Researcher: The site on this VirE N-terminal domain protein, from unclassified Bacteroidales, mixes greasy side chains from helices and strands with asparagine and glutamine amides. How does a nanobody cover the first kind while satisfying the second?

The target is: METSTITKSKSKAVQSEYKRHPSGEYTANDMIGAWEKGYKEGREYILGDISKINDLANSALYVMQEFHADVLSKNGCKRVFLKVHPKSARFIVALDCDVYFDDKRCDPIYAGVSKIAKEHPICITFMPFEREDGINYAALDADGYVKII

The starting nanobody, numbered sequentially, is: QVQLQESGGGLVQAGGSLRLSCAASGNNLGFYPVGWYRQAPGKERELVASITIFGQTDYADSVKGRFTISRDNAKNTVYLQMNSLKPEDTAVYYCAAWRLNFFDLLGRRPGDVDYWGQGTQVTVSS

Predicted starting complex, target first:
Amino acid sequence: METSTITKSKSKAVQSEYKRHPSGEYTANDMIGAWEKGYKEGREYILGDISKINDLANSALYVMQEFHADVLSKNGCKRVFLKVHPKSARFIVALDCDVYFDDKRCDPIYAGVSKIAKEHPICITFMPFEREDGINYAALDADGYVKII
Amino acid sequence: QVQLQESGGGLVQAGGSLRLSCAASGNNLGFYPVGWYRQAPGKERELVASITIFGQTDYADSVKGRFTISRDNAKNTVYLQMNSLKPEDTAVYYCAAWRLNFFDLLGRRPGDVDYWGQGTQVTVSS
Repeated sequence: METSTITKSKSKAVQSEYKRHPSGEYTANDMIGAWEKGYKEGREYILGDISKINDLANSALYVMQEFHADVLSKNGCKRVFLKVHPKSARFIVALDCDVYFDDKRCDPIYAGVSKIAKEHPICITFMPFEREDGINYAALDADGYVKII
Repeated sequence: QVQLQESGGGLVQAGGSLRLSCAASGNNLGFYPVGWYRQAPGKERELVASITIFGQTDYADSVKGRFTISRDNAKNTVYLQMNSLKPEDTAVYYCAAWRLNFFDLLGRRPGDVDYWGQGTQVTVSS
């Protein structure tokens, strides 16, 4: 890529031509960048993939909305990050250290993760949360993650 | 299909407070990002506060620290608590909802609002 990730305040802006990543999976950020740079010849092809990725991401967000309301918000969830691939979604959940290192408190979290994984193409992983400045936001952004909580 | 109705506007003296309500019908507002916009005479409509489906909030710099957006899913209602009001806060305030769009979270400009309320007047006198 492409260029920077832009927040709700005006982002401020694609590559010379569309191409797939070596893994065969594109992030939503890659595809938006290509489209915004006026990638004329590939635009309709990219728009079809963008719509499918948006649908998958929205479905994953509603699944996470329920899981967060039912489980995570009650069990030390501090931050949630989402990365979307063409056919799957990955979440990283930052849990308060008191919960992250306490197997008993993680039991309802793991049960929820297992249920979601059986029903959806969603992978949920965890990291400890101690302080806000301990999160490497630049590395998460570079790996295609967006903060949703 | 969501229908939005604002209430709670009125006349208030500078330094005072108002709480606006946005009641929804036709669908569960908890599935939508929601925002409050305002439009002062002769100015463009501007977003002043928003809340995601996860309850994460964002505010315009001009109202940060004074306004609070919140959501009550049981009442299918979104609120804007406006404290320390100033004459420059005088405007018509609109509740807005848009369909969930993951690409808005990537920092693109928000898409067009899908559902608007009718607006409620807030007037702050000195």

Modeller: Every structure and effect here is computed, and none is measured. Each variant is compared with the reference, the best design so far.

Researcher: Take F54M. The binder's Phe54, in CDR2, rests against target Leu61, Met64, Gln65, Ile148 and Ile149.

Modeller: Predicted binding is far weaker, and the nanobody has no reliable placement. A flexible methionine probably cannot replace a broad ring bridging helix and strand.

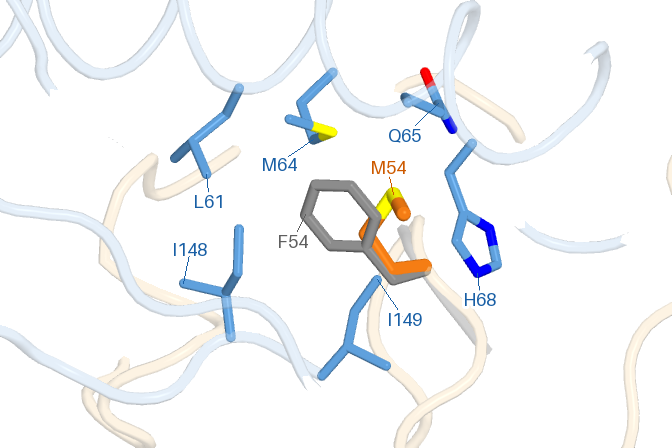
F54M by target Leu61, Met64, Gln65, Ile148 and Ile149, with the old side chain gray, the new orange and the target blue. The close-ups each come from a single predicted structure, whose polar contacts are dashed; the text follows the consensus of the predictions, so the two can differ.

Researcher: What about F102I with R108Q, in CDR3? Phe102 touches target Ala28, Ala57, Leu82, Val84 and Val146, and its backbone hydrogen-bonds to Asn54 and Asn58. Arg108 touches target Ile32.

Modeller: This variant is much less likely to bind, by the model, and its position is uncertain. Isoleucine may underfill the ring's hydrophobic pocket, though neither mutation is isolated.

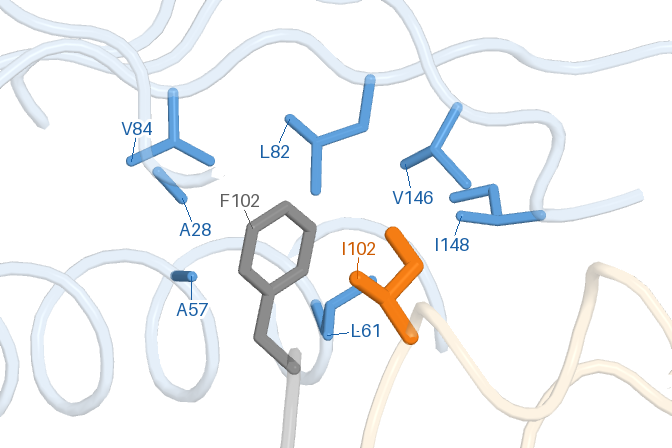
F102I by target Ala28, Ala57, Leu82, Val84 and Val146.

Researcher: And R108S alone, shortening the side chain that meets Ile32?

Modeller: Predicted binding is about the same. Ser108 has no lasting contact and the nanobody shifts, so the arginine seems dispensable. The starting design remains the reference.

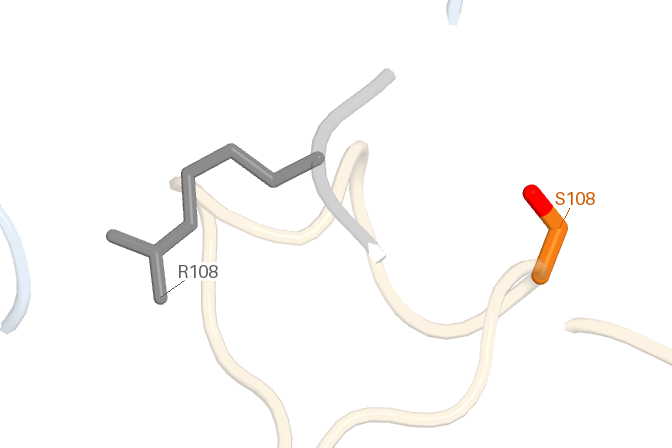
R108S, with no target residue near enough to draw.

Researcher: In CDR1, Phe31 lies against target Tyr62 and makes a backbone hydrogen bond to it. What does F31R do?

Modeller: It strengthens predicted binding and becomes the reference. Arg31 keeps both interactions, while the binder's Ile53 loses target Leu61. Those contacts don't explain the gain, though a positive charge may suit nearby target Glu66.

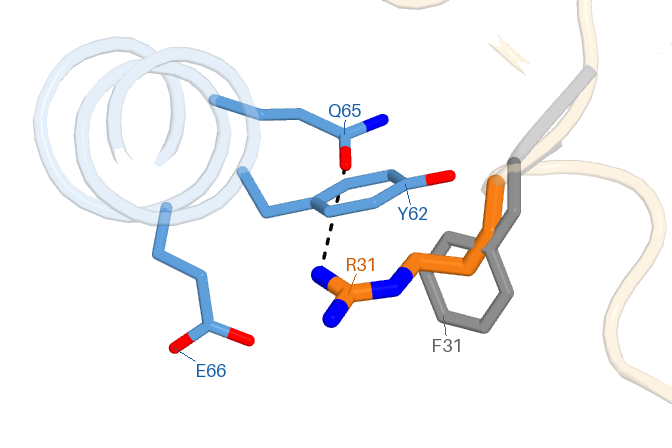
F31R by target Tyr62, Gln65 and Glu66.

Researcher: Suppose R31F reverses that, alongside L100I. Arg31 sits on Tyr62; CDR3's Leu100 touches target Asn58, Leu61 and Tyr62, with a backbone hydrogen bond to Asn58.

Modeller: Predicted binding is far weaker. Both positions keep their partners, but the nanobody moves. The reversal presumably costs something, and isoleucine's branch near the backbone may add a poorer fit.

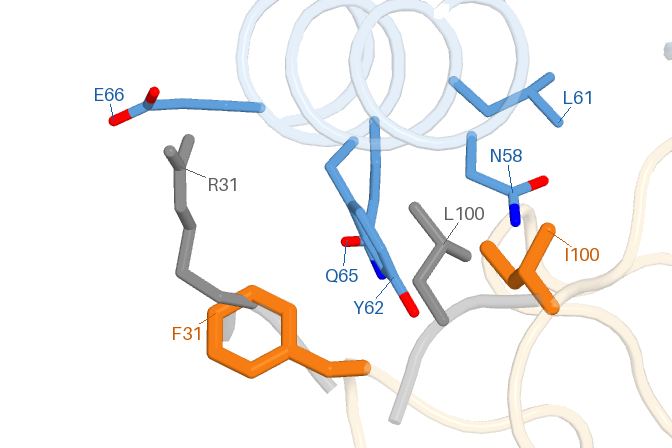
R31F and L100I by target Asn58, Leu61, Tyr62 and Gln65.

Researcher: How does L105R fare? CDR3's Leu105 leans on target Leu61.

Modeller: The model makes it less likely to bind. Arg105 finds no stable partner, and the binder shifts, bringing its Phe103 against the target's Ile53. A charged group probably suits this greasy patch poorly.

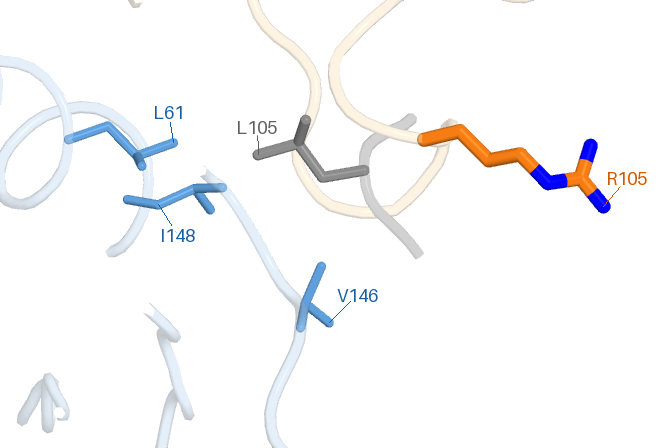
L105R by target Leu61, Val146 and Ile148.

Researcher: And L100R, replacing the leucine against Asn58, Leu61 and Tyr62?

Modeller: Predicted binding is much weaker. Arg100 only grazes Asn58, without the backbone hydrogen bond. As the nanobody shifts, its Phe103 loses target Ile50 and its Leu106 loses target Val146. The long, charged side chain seems to unseat the loop.

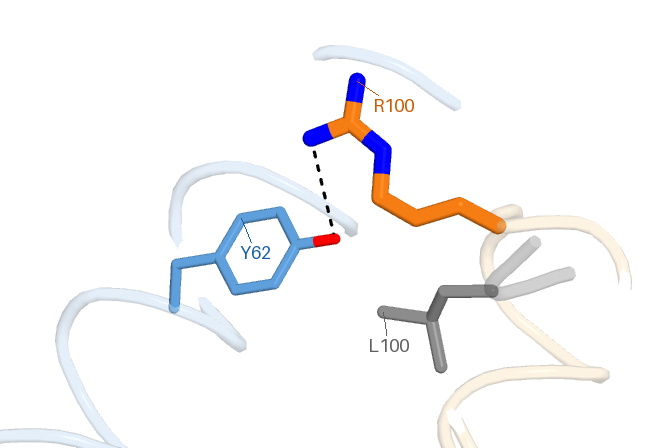
L100R by target Tyr62.

Researcher: Consider L106Y with R108G. In the reference, Leu106 touches Val146 and Arg108 has no consistent contact.

Modeller: The variant is about as likely to bind, by the model, and is not kept. Neither new residue engages the target, and the shifted binder's Leu105 leaves Leu61. This stretch of CDR3 appears tolerant.

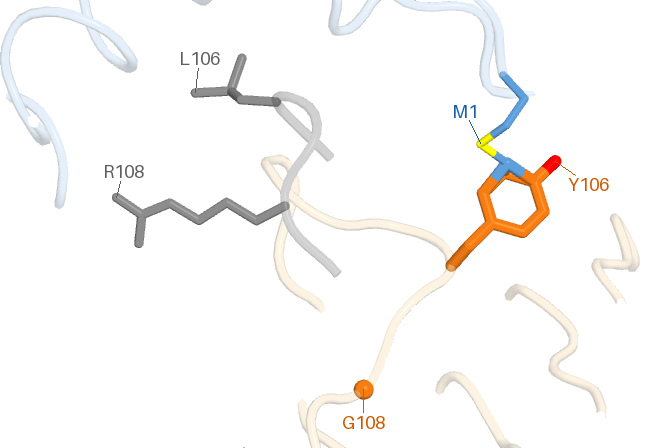
L106Y and R108G, with target Met1.

Researcher: What of L100T with F102D? Leu100 covers Asn58, Leu61 and Tyr62, and Phe102 sits among Ala57, Leu82, Val84 and Val146. Both make backbone hydrogen bonds to the target.

Modeller: Far weaker binding is predicted, with no dependable placement. Burying aspartate in a hydrophobic pocket should be costly, and threonine offers less nonpolar surface than leucine, but their shares cannot be separated.

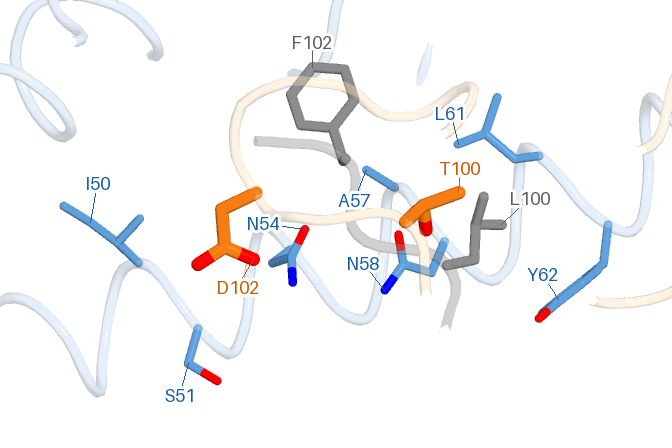
L100T and F102D by target Asn54, Ala57, Asn58, Leu61 and Tyr62.

Researcher: And R31L, where arginine lies on Tyr62 and bonds to it through the backbone?

Modeller: Predicted binding weakens, although Leu31 keeps both interactions. Since phenylalanine also trails arginine, charge or reach may matter more here than hydrophobicity.

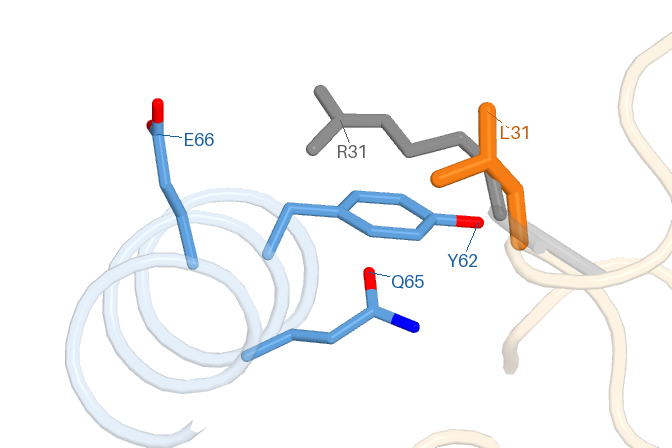
R31L by target Tyr62, Gln65 and Glu66.

Researcher: Take L100I with L105V. Both leucines touch Leu61, and Leu100 also meets Asn58 and Tyr62.

Modeller: This pair is less likely to bind, by the model. Ile100 keeps its neighbours but loses the backbone hydrogen bond to Asn58. Val105 leaves Leu61 and just brushes target Val146, Lys147 and Ile148. Either loss could be responsible.

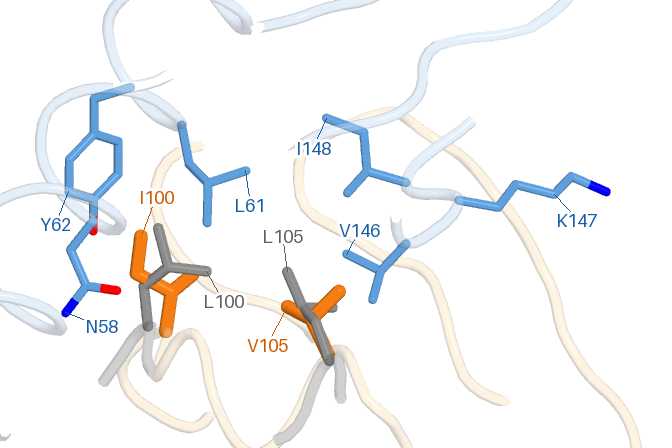
L100I and L105V by target Asn58, Leu61, Tyr62, Val146, Lys147 and Ile148.

Researcher: What happens with L105Y, putting a ring where leucine touches Leu61?

Modeller: Predicted binding is stronger, and this becomes the reference. The nanobody shifts, and Tyr105 contacts both Leu61 and Ile148. The ring plausibly spans helix and strand, which leucine, valine and arginine do not.

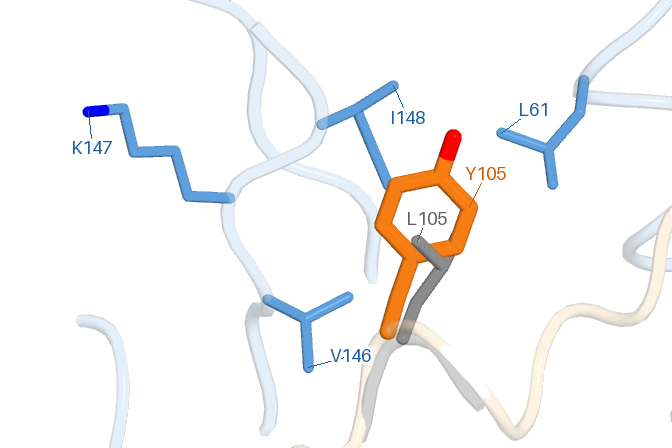
L105Y by target Leu61, Val146, Lys147 and Ile148.

Researcher: And G107L with R108S? Neither Gly107 nor Arg108 holds a contact with the target.

Modeller: The variant is more likely to bind, by the model, so both mutations carry forward. Neither new residue makes a lasting contact, the binder moves, and Arg31 loses a hydrogen bond that the previous reference makes to target Gln65. The contacts leave the gain unexplained; replacing glycine might stiffen the loop.

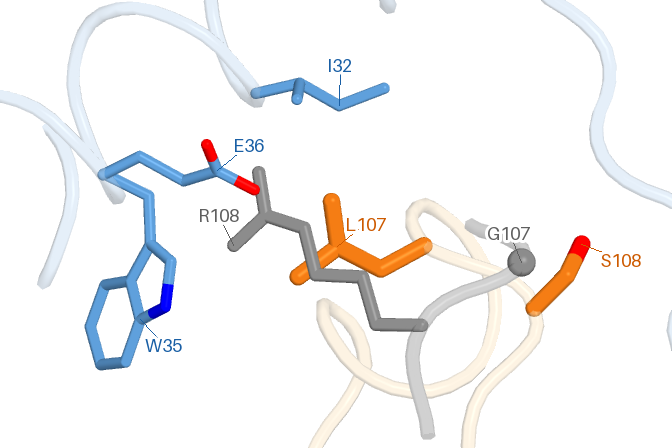
G107L and R108S by target Ile32, Trp35 and Glu36.

Researcher: How about L107M, given that Leu107 has no regular partner?

Modeller: Predicted binding is essentially unchanged, so leucine stays. Met107 reaches target Ile32, but that peripheral contact apparently adds little.

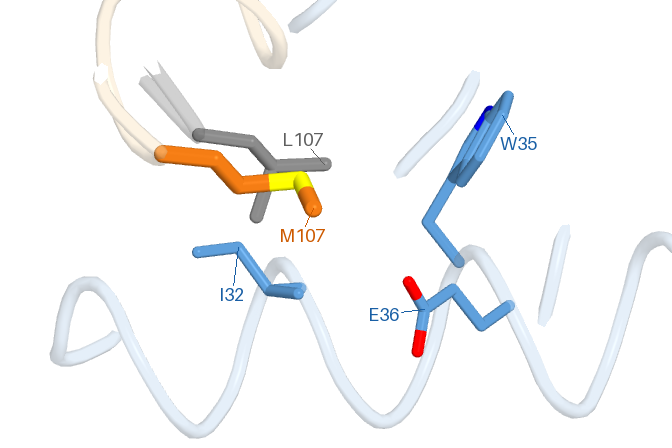
L107M by target Ile32, Trp35 and Glu36.

Researcher: And R31H with L107G? Arg31 has its packing and backbone bond with Tyr62, while Leu107 has no firm contact.

Modeller: Together they weaken predicted binding. His31 keeps both interactions and Gly107 makes none. Lost charge or a looser loop could each contribute.

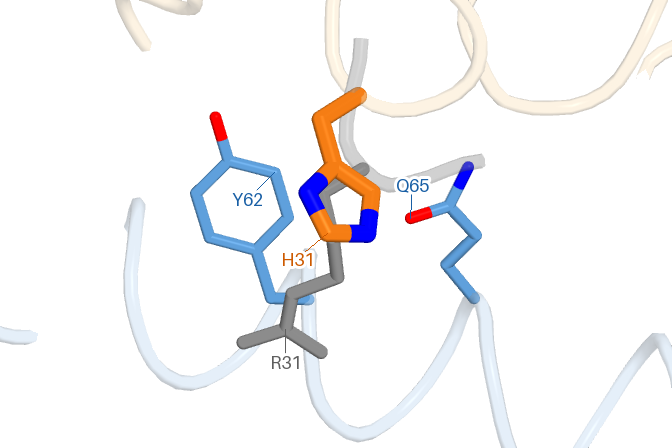
R31H by target Tyr62 and Gln65.

Researcher: Which design comes out best?

Modeller: The one carrying F31R, L105Y, G107L and R108S. Its predicted binding is far stronger than the starting design's, and its interface is modelled with confidence.

Its sequence is: QVQLQESGGGLVQAGGSLRLSCAASGNNLGRYPVGWYRQAPGKERELVASITIFGQTDYADSVKGRFTISRDNAKNTVYLQMNSLKPEDTAVYYCAAWRLNFFDYLLSRPGDVDYWGQGTQVTVSS

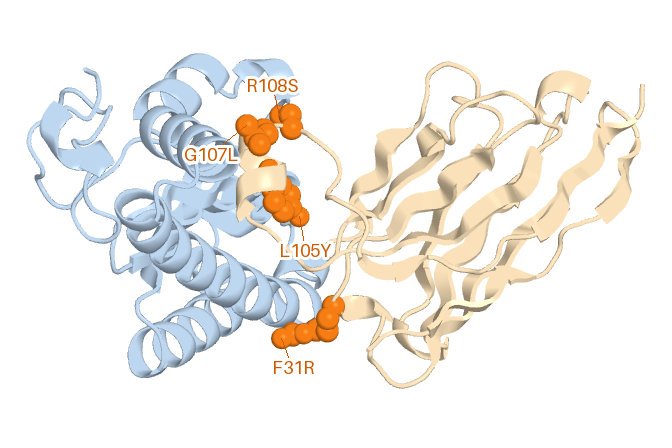
The final complex, with the target pale blue, the binder pale orange and side chains that differ from the start as orange spheres.

Researcher: So what does this target want from a binder?

Modeller: The predictions favor hydrophobic cover around target Leu61. That means aromatic rings at binder position 54, reaching Met64, Ile148 and Ile149; at 102, in the pocket of Ala57, Leu82, Val84 and Val146; and at 105, spanning Leu61 and Ile148. Leucine is preferred at 100 and arginine at 31, both against target Tyr62.

The target's amides are met largely by backbone: binder Gly30 and Ile53 bond to Gln65, Leu100 to Asn58, and Phe102 to Asn54 and Asn58. Binder Asn101 also bonds to Asn54, while Phe103 covers target Ile50.

Binder positions 106 to 108 look more permissive, with Leu107 and Ser108 favored as a pair. The predictions argue against giving up the ring at 54 or placing arginine at 100 or 105. On the weaker evidence of paired mutations, they also discourage isoleucine or threonine at 100, isoleucine or aspartate at 102, and valine at 105.